Designing a nanobody against a CheX-like domain

A tyrosine on a β-strand marks this binding site, alongside a helix-borne tryptophan and several other nonpolar side chains. The target is a bacterial chemotaxis phosphatase CheX-like domain-containing protein, and the binder is a nanobody.

Target: MALEWEQTLKDVISEVLETMFFAMVEFGESGGRELPFEYESEIHLLNHKGRICISLRVSEEFARMITANFLGVEENQVDDDDLKDSLKELANMVGGGYHALKNDAEWRLGIPGVWRIGPEYMSMNQCVPPLDFAFFGEPAGSAVLNYVPGRVEDREIIPN

Starting nanobody: EVQLVESGGGVVQPGGSLRLSCAASGSISDNKVMAWYRQAPGKQRELVALIAPDGTANSADSVKGRFTISRVNAKDTVYLQMNSLRPEDTALYYCYMFEIEGLDVEDYWGQGTLVTVSS

A model of the two together, with the target as the first chain:
């Protein structure tokens, strides 16, 4: 049986990318991280027990294209701040969409983060098997959903 | 209900090695993420390493290159190989497992195994 969170996250990412960023993606099954990703965005869902972390890594090429689509500009007009703002909005919409499927007031949506990553970057939140996706057959990005229990090292609780 | 039982802790000199084991009372094969946490005296519990169902693994920066997490799903067992141990690695080491379905999270902790690194 397919993992429920996996299919839910795929559906949310696909819908957000299609409707807001005008990009149709396909999720892959082959060993999926052939191209380096240059940006990571992240959104948290929080409750009293801990937090669910959704991380999205994307190539710069894909990020620039979807940012241009989102802003209604040409790709050569997109700067790094535009990319980061666009990727924060993507993370926020994905987190919001995932949250809305449960309609559960127990969970609160946090504030999205984004940063540029290098080829050797690894995050502890990336330990769960990633969901790799492609755009017209080219690797475009990767998504991970993870959980951090609340009784471990105190991290800043991200306000809504 | 899943129970996690750790073993393999002990006293070791700096530079030494230990291998921790965690036996689960149920299957860890499908969607279960396994992890090791540790808690040193006077500190909060911190993540040491995580391993996904497919074997994808990562370690905290403080132990990267020295500690390796692994799983053998057929035995429902998770391991932590600890090399080049330092006094600051002294802690109670906990096995942890979680599973997510949508927004439903189930998690389980072991009781811990003590590792003491002392000269």
């Amino acid at each position: 049986m397919a993992l429920e969170w996996e299919q839910t996250l795929k559906d949310v990412i696909s819908e957000v990318l299609e409707t807001m960023f005008f990009a149709m993606v396909e999720f892959g099954e082959s060993g999926g991280r052939e191209l380096p990703f240059e940006y990571e965005s992240e959104i948290h869902l929080l409750n009293h027990k801990g937090r669910i972390c959704i991380s999205l890594r994307v190539s710069e090429e894909f990020a620039r294209m979807i940012t241009a689509n989102f802003l209604g500009v040409e790709e050569n007009q997109v700067d790094d701040d535009d990319l980061k703002d666009s990727l924060k909005e993507l993370a926020n919409m994905v987190g919001g969409g995932y949250h809305a499927l449960k309609n559960d007031a127990e969970w609160r949506l946090g504030i999205p983060g984004v940063w540029r990553i290098g080829p050797e970057y690894m995050s502890m939140n990336q330990c769960v098997p990633p969901l790799d996706f492609a755009f017209f057959g080219e690797p475009a990005g990767s998504a991970v959903l993870n959980y951090v229990p609340g009784r471990v090292e105190d991290r800043e609780i991200i306000p809504n | 209900e899943v129970q996690l039982v750790e073993s393999g802790g002990g006293v070791v000199q700096p530079g030494g090695s230990l291998r921790l084991s965690c036996a689960a009372s149920g299957s860890i094969s499908d969607n279960k993420v396994m992890a090791w946490y540790r808690q040193a005296p006077g500190k909060q519990r911190e993540l040491v390493a995580l391993i996904a169902p497919d074997g994808t693994a990562n370690s905290a920066d403080s132990v990267k290159g020295r500690f390796t997490i692994s799983r053998v799903n057929a035995k429902d067992t998770v391991y932590l190989q600890m090399n080049s141990l330092r006094p600051e690695d002294t802690a109670l080491y906990y096995c942890y497992m979680f599973e997510i379905e949508g927004l439903d999270v189930e998690d389980y902790w072991g009781q811990g195994t003590l590792v003491t690194v002392s000269s």

All structures and binding effects here are computed, not measured. Numbering runs sequentially along each chain, without an antibody scheme.

The tyrosine is the target's Y147. The nanobody's CDR3 meets it and W5, CDR2 meets the stretch from M124 to P129, and CDR1 reaches L3. Each step edits the reference, meaning the best design so far.

Step 1. A52F/A57T/D107F alters two CDR2 positions and one in CDR3. A52 rests on the target's P129, A57 grazes C127, and D107 grazes Y147 and P149. The predicted loss is large. No reliable complex emerges, and the blame cannot be divided among the three edits.

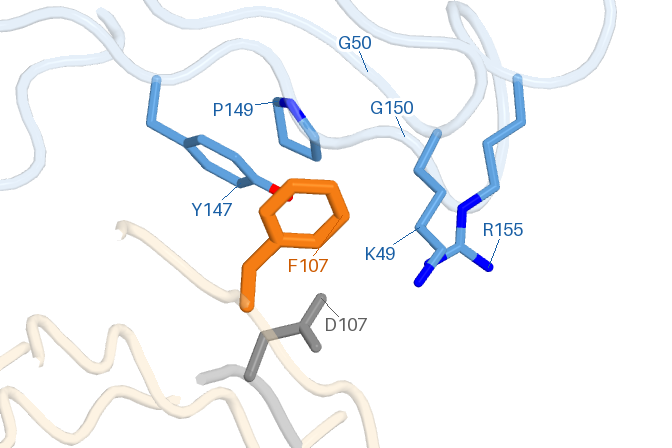
D107F near target K49, Y147, P149 and R155, with the old side chain gray, the new one orange and target residues blue. Here and below, any dashes link polar atoms that lie close in one sampled model; the text goes by what most predictions agree on, which may be fewer bonds.

Step 2. D54E lengthens a CDR2 acid that leans on the target's P129. Computed binding holds level. Glutamate keeps that contact, so the extra methylene seems to matter little.

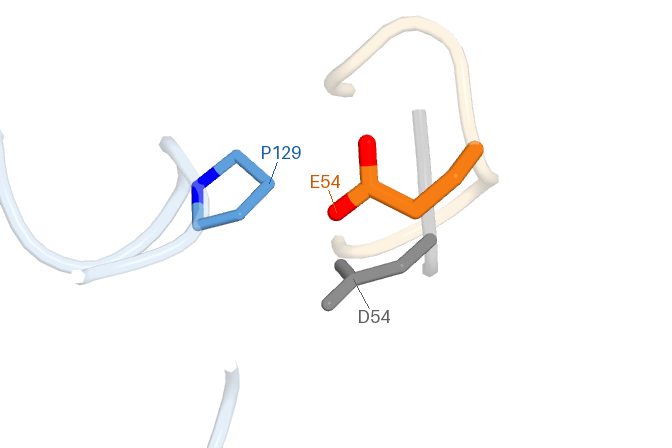
D54E beside target P129.

Step 3. D107Q replaces the CDR3 aspartate that skims the target's Y147 and P149. Predicted affinity is far lower, with no dependable binding pose. Such faint contacts do not explain this; the aspartate's charge or its influence on loop shape may matter.

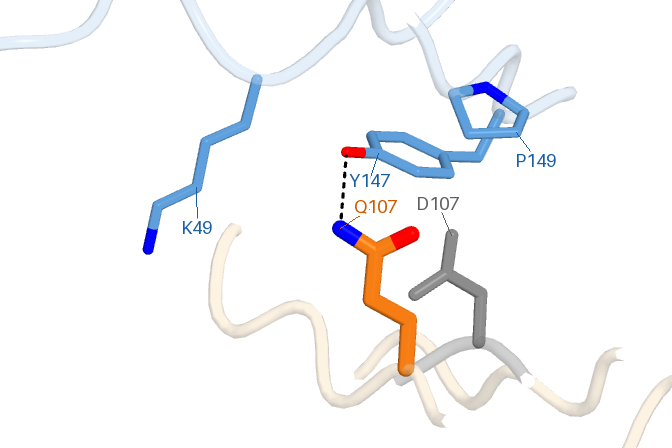
D107Q near target K49, Y147 and P149.

Step 4. N58Q extends a CDR2 residue that touches the target's M124 and C127 and hydrogen-bonds to the S123 backbone. The modelled interface is about as good as before. Glutamine instead meets Q126 and bonds to its backbone, apparently an even trade, while binder P53 and E101 pick up target L3 and E4, respectively.

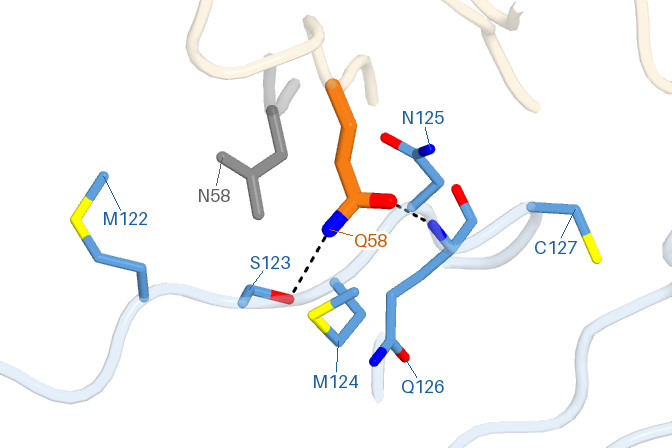
N58Q along target residues M122 to C127.

Step 5. F98H changes the CDR3 ring lying against the target's Y147. Predicted affinity is essentially unchanged. Histidine retains that contact and hydrogen-bonds to N146, a bond that perhaps only offsets having a smaller, more polar ring.

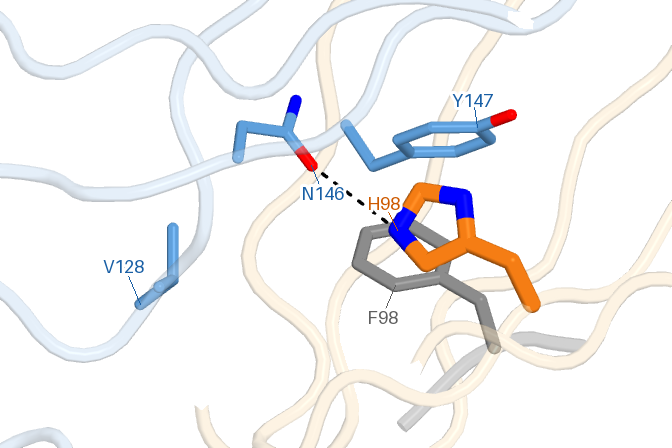
F98H with target V128, N146 and Y147.

Step 6. G102A adds a methyl group to a CDR3 glycine whose backbone hydrogen-bonds to the target's Y98. Computed binding goes down. The bond survives, so the contacts offer no explanation; the loop may prefer backbone angles that come easily only to glycine.

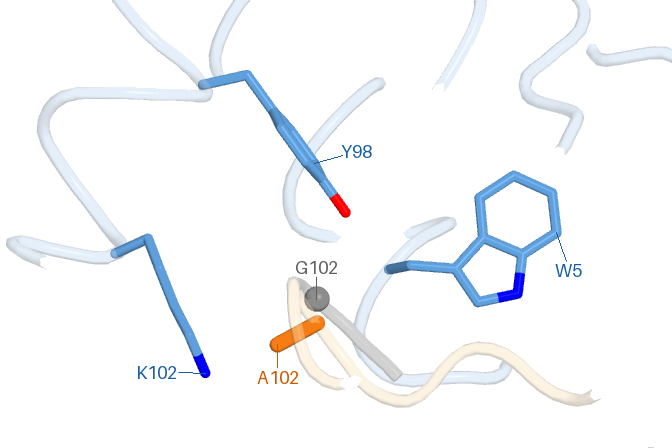
G102A near target W5, Y98 and K102.

Step 7. I100H replaces a CDR3 isoleucine nestled against the target's W5 and L145. The variant outperforms the reference in silico and takes its place. Histidine keeps W5 but leaves L145, and the nanobody shifts: its L103 gives up target W107 and reaches E4, W5 and T8. This new seating against the helix may account for the gain.

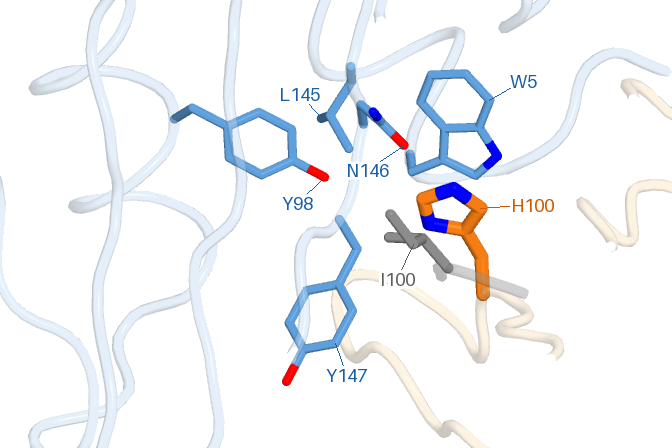
I100H among target W5, Y98, L145, N146 and Y147.

Step 8. T56N/N58G/V105I spans CDR2 and CDR3. T56 brushes the target's Q126 and C127, N58 lies against M124 and C127, and V105 sits on I52 and Y147. The modelled interface improves, and all three edits are carried forward. N56 hydrogen-bonds to the Q126 and C127 backbone, G58 makes only faint contact, and I105 keeps both partners. The new bonds or the larger nonpolar side chain could help, but no edit can be credited alone.

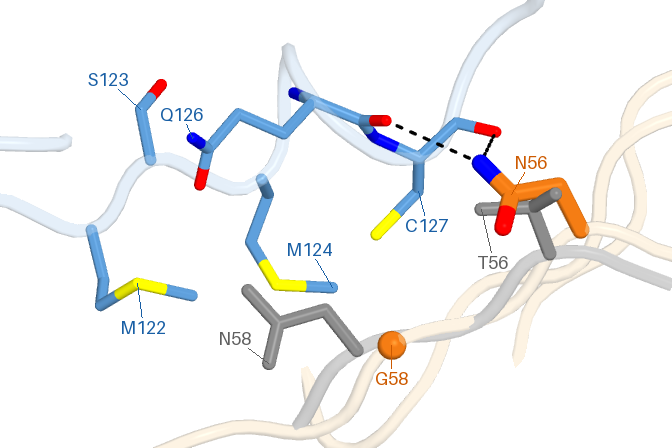
N58G and T56N along target M122, S123, M124, Q126 and C127.

Step 9. F98P puts proline in place of the binder ring that now touches the target's N146 and Y147. Computed binding drops sharply, and no convincing complex forms. Proline removes the aromatic surface and a backbone NH, probably both weakening the contact and distorting the base of CDR3.

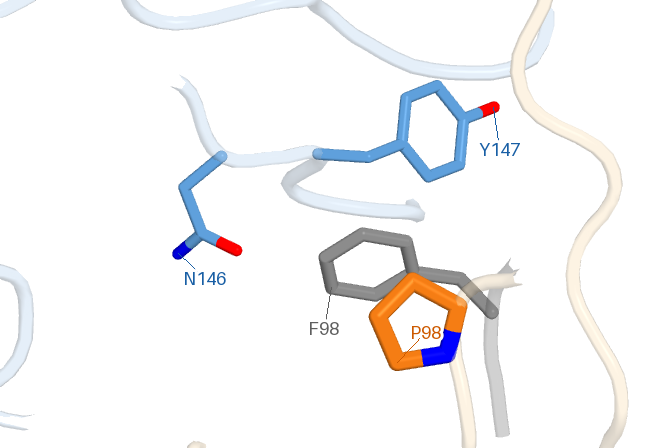
F98P beside target N146 and Y147.

Step 10. I105D introduces an acid where the binder's isoleucine covers target I52 and Y147. The variant badly underperforms in silico. Its placement is uncertain, but a carboxylate on this nonpolar patch would likely shed water without finding a compensating partner.

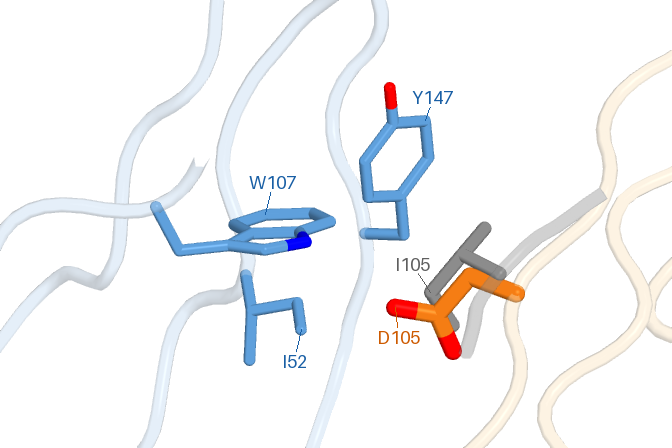
I105D laid onto the earlier design's pose, with target I52, W107 and Y147.

Step 11. F98Y adds a hydroxyl to the binder ring resting against target N146 and Y147. Predicted affinity is higher, making this the new reference. Tyrosine stays against Y147 and hydrogen-bonds to its backbone and to N146, although binder N56 loses its bond to target Q126. Since histidine also reached N146 without a gain, the benefit plausibly comes from combining a full-sized ring with both bonds.

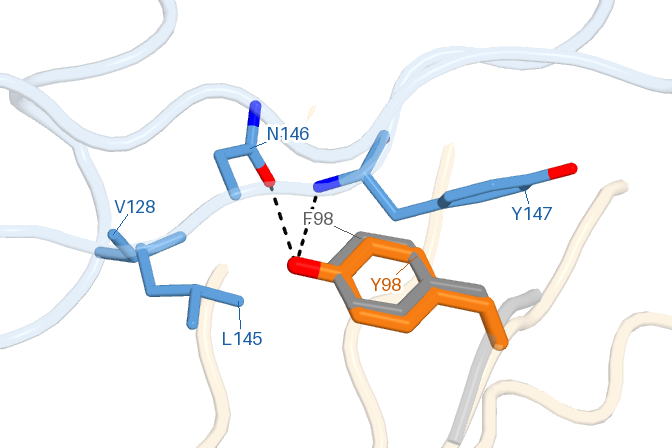
F98Y with target V128, L145, N146 and Y147.

Step 12. N56T/H100I/I105V restores three starting residues. N56 bonds to the target's C127 backbone, H100 touches W5, and I105 covers I52 and Y147. The result is a large predicted loss. The nanobody shifts, and although I100 regains L145 and V105 adds W107, T56 merely skims P129. Binder Y98 loses its bond to target N146, L103 leaves E4 and W5, and binder E46 approaches the like-charged target E153. The restored residues seem to act against the reference's seating, though their separate shares are unknown.

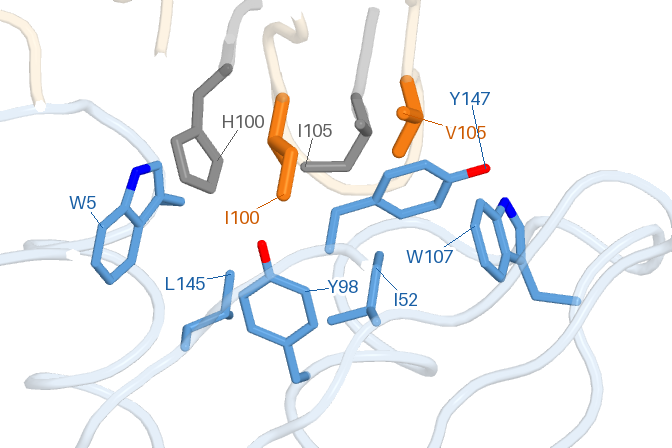
H100I and I105V among target W5, I52, W107, L145 and Y147.

Step 13. I105L moves the branch point of the binder side chain on target I52 and Y147. The variant performs on a par with the reference in silico. Leucine keeps both contacts, suggesting that nonpolar character counts for more here than exact shape.

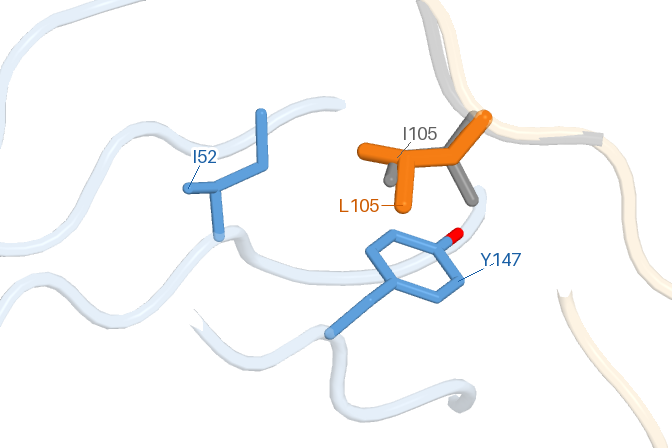
I105L against target I52 and Y147.

Step 14. N31D puts a charge on the CDR1 residue touching the target's L3. The modelled interface deteriorates greatly. Aspartate still meets L3, but the pose moves: binder L47 leaves target M124, and E46 nears target E153. An acid may be unwelcome beside a leucine whose neighbour is the acidic E4.

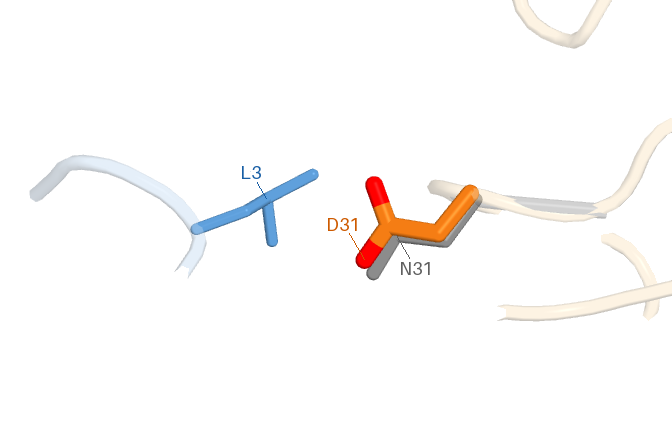
N31D beside target L3.

Step 15. Y98D/H100F/G102H edits three positions in CDR3. Binder Y98 bonds to target N146 and Y147, H100 meets W5, and G102 grazes E4 and W5. Computed binding falls steeply, leaving no trustworthy pose. Losing either the ring at 98 or the glycine would fit earlier steps, but the effects cannot be separated.

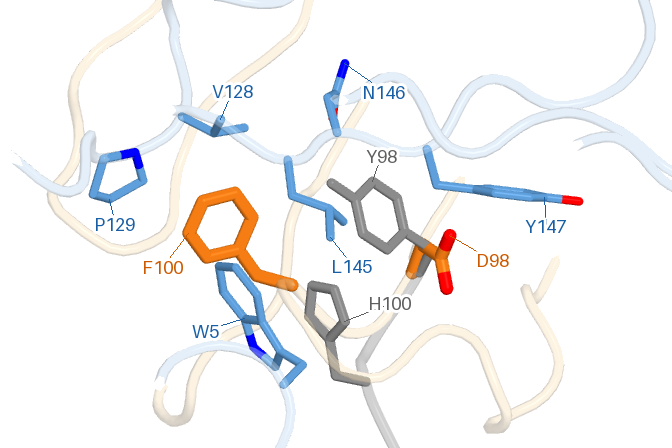
Y98D and H100F laid onto the earlier design's pose, with target W5, L145, N146 and Y147.

Step 16. V33L enlarges a CDR1 residue now only just reaching the target's V128. Predicted affinity is much lower. Leucine makes no better contact and the nanobody shifts, with its N56 switching from the target's C127 backbone to Q126 and its L103 leaving target L101. The added bulk may disturb how the loops sit.

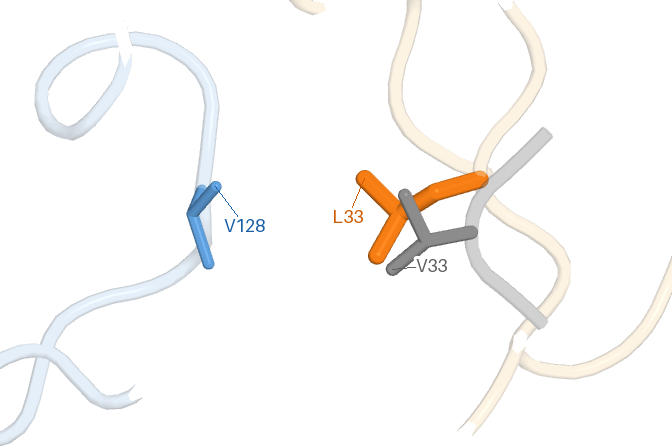
V33L near target V128.

The best design is the one from step 11, carrying T56N/N58G/F98Y/I100H/V105I. It far outperforms the start in silico, and its interface is modelled with confidence.

Final nanobody: EVQLVESGGGVVQPGGSLRLSCAASGSISDNKVMAWYRQAPGKQRELVALIAPDGNAGSADSVKGRFTISRVNAKDTVYLQMNSLRPEDTALYYCYMYEHEGLDIEDYWGQGTLVTVSS

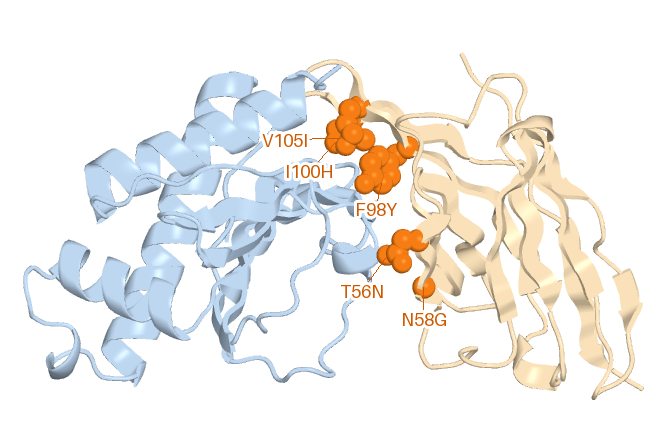
The whole final complex, with the target pale blue, the binder pale orange and side chains that differ from the start as orange spheres.

The predictions favor a binder built around the target's Y147. That means an aromatic ring at binder position 98, best a tyrosine bonding to target N146 and the Y147 backbone, and an aliphatic residue such as isoleucine or leucine at 105 to cover I52. Histidine is favored over isoleucine at 100, against target W5, with binder L103 lying across the nearby helices and binder D104 forming a salt bridge to target K102. Binder Y37, Y96 and W109 surround target P149, while L47 meets M124. Asparagine at 56 bonds to the target's C127 backbone, though its own contribution is not isolated.

The predictions also favor keeping the binder's N31, V33, G102 and D107, even where their contacts look minor. They argue against acids at 31 and 105, proline at 98, and extra bulk at 33 and 102.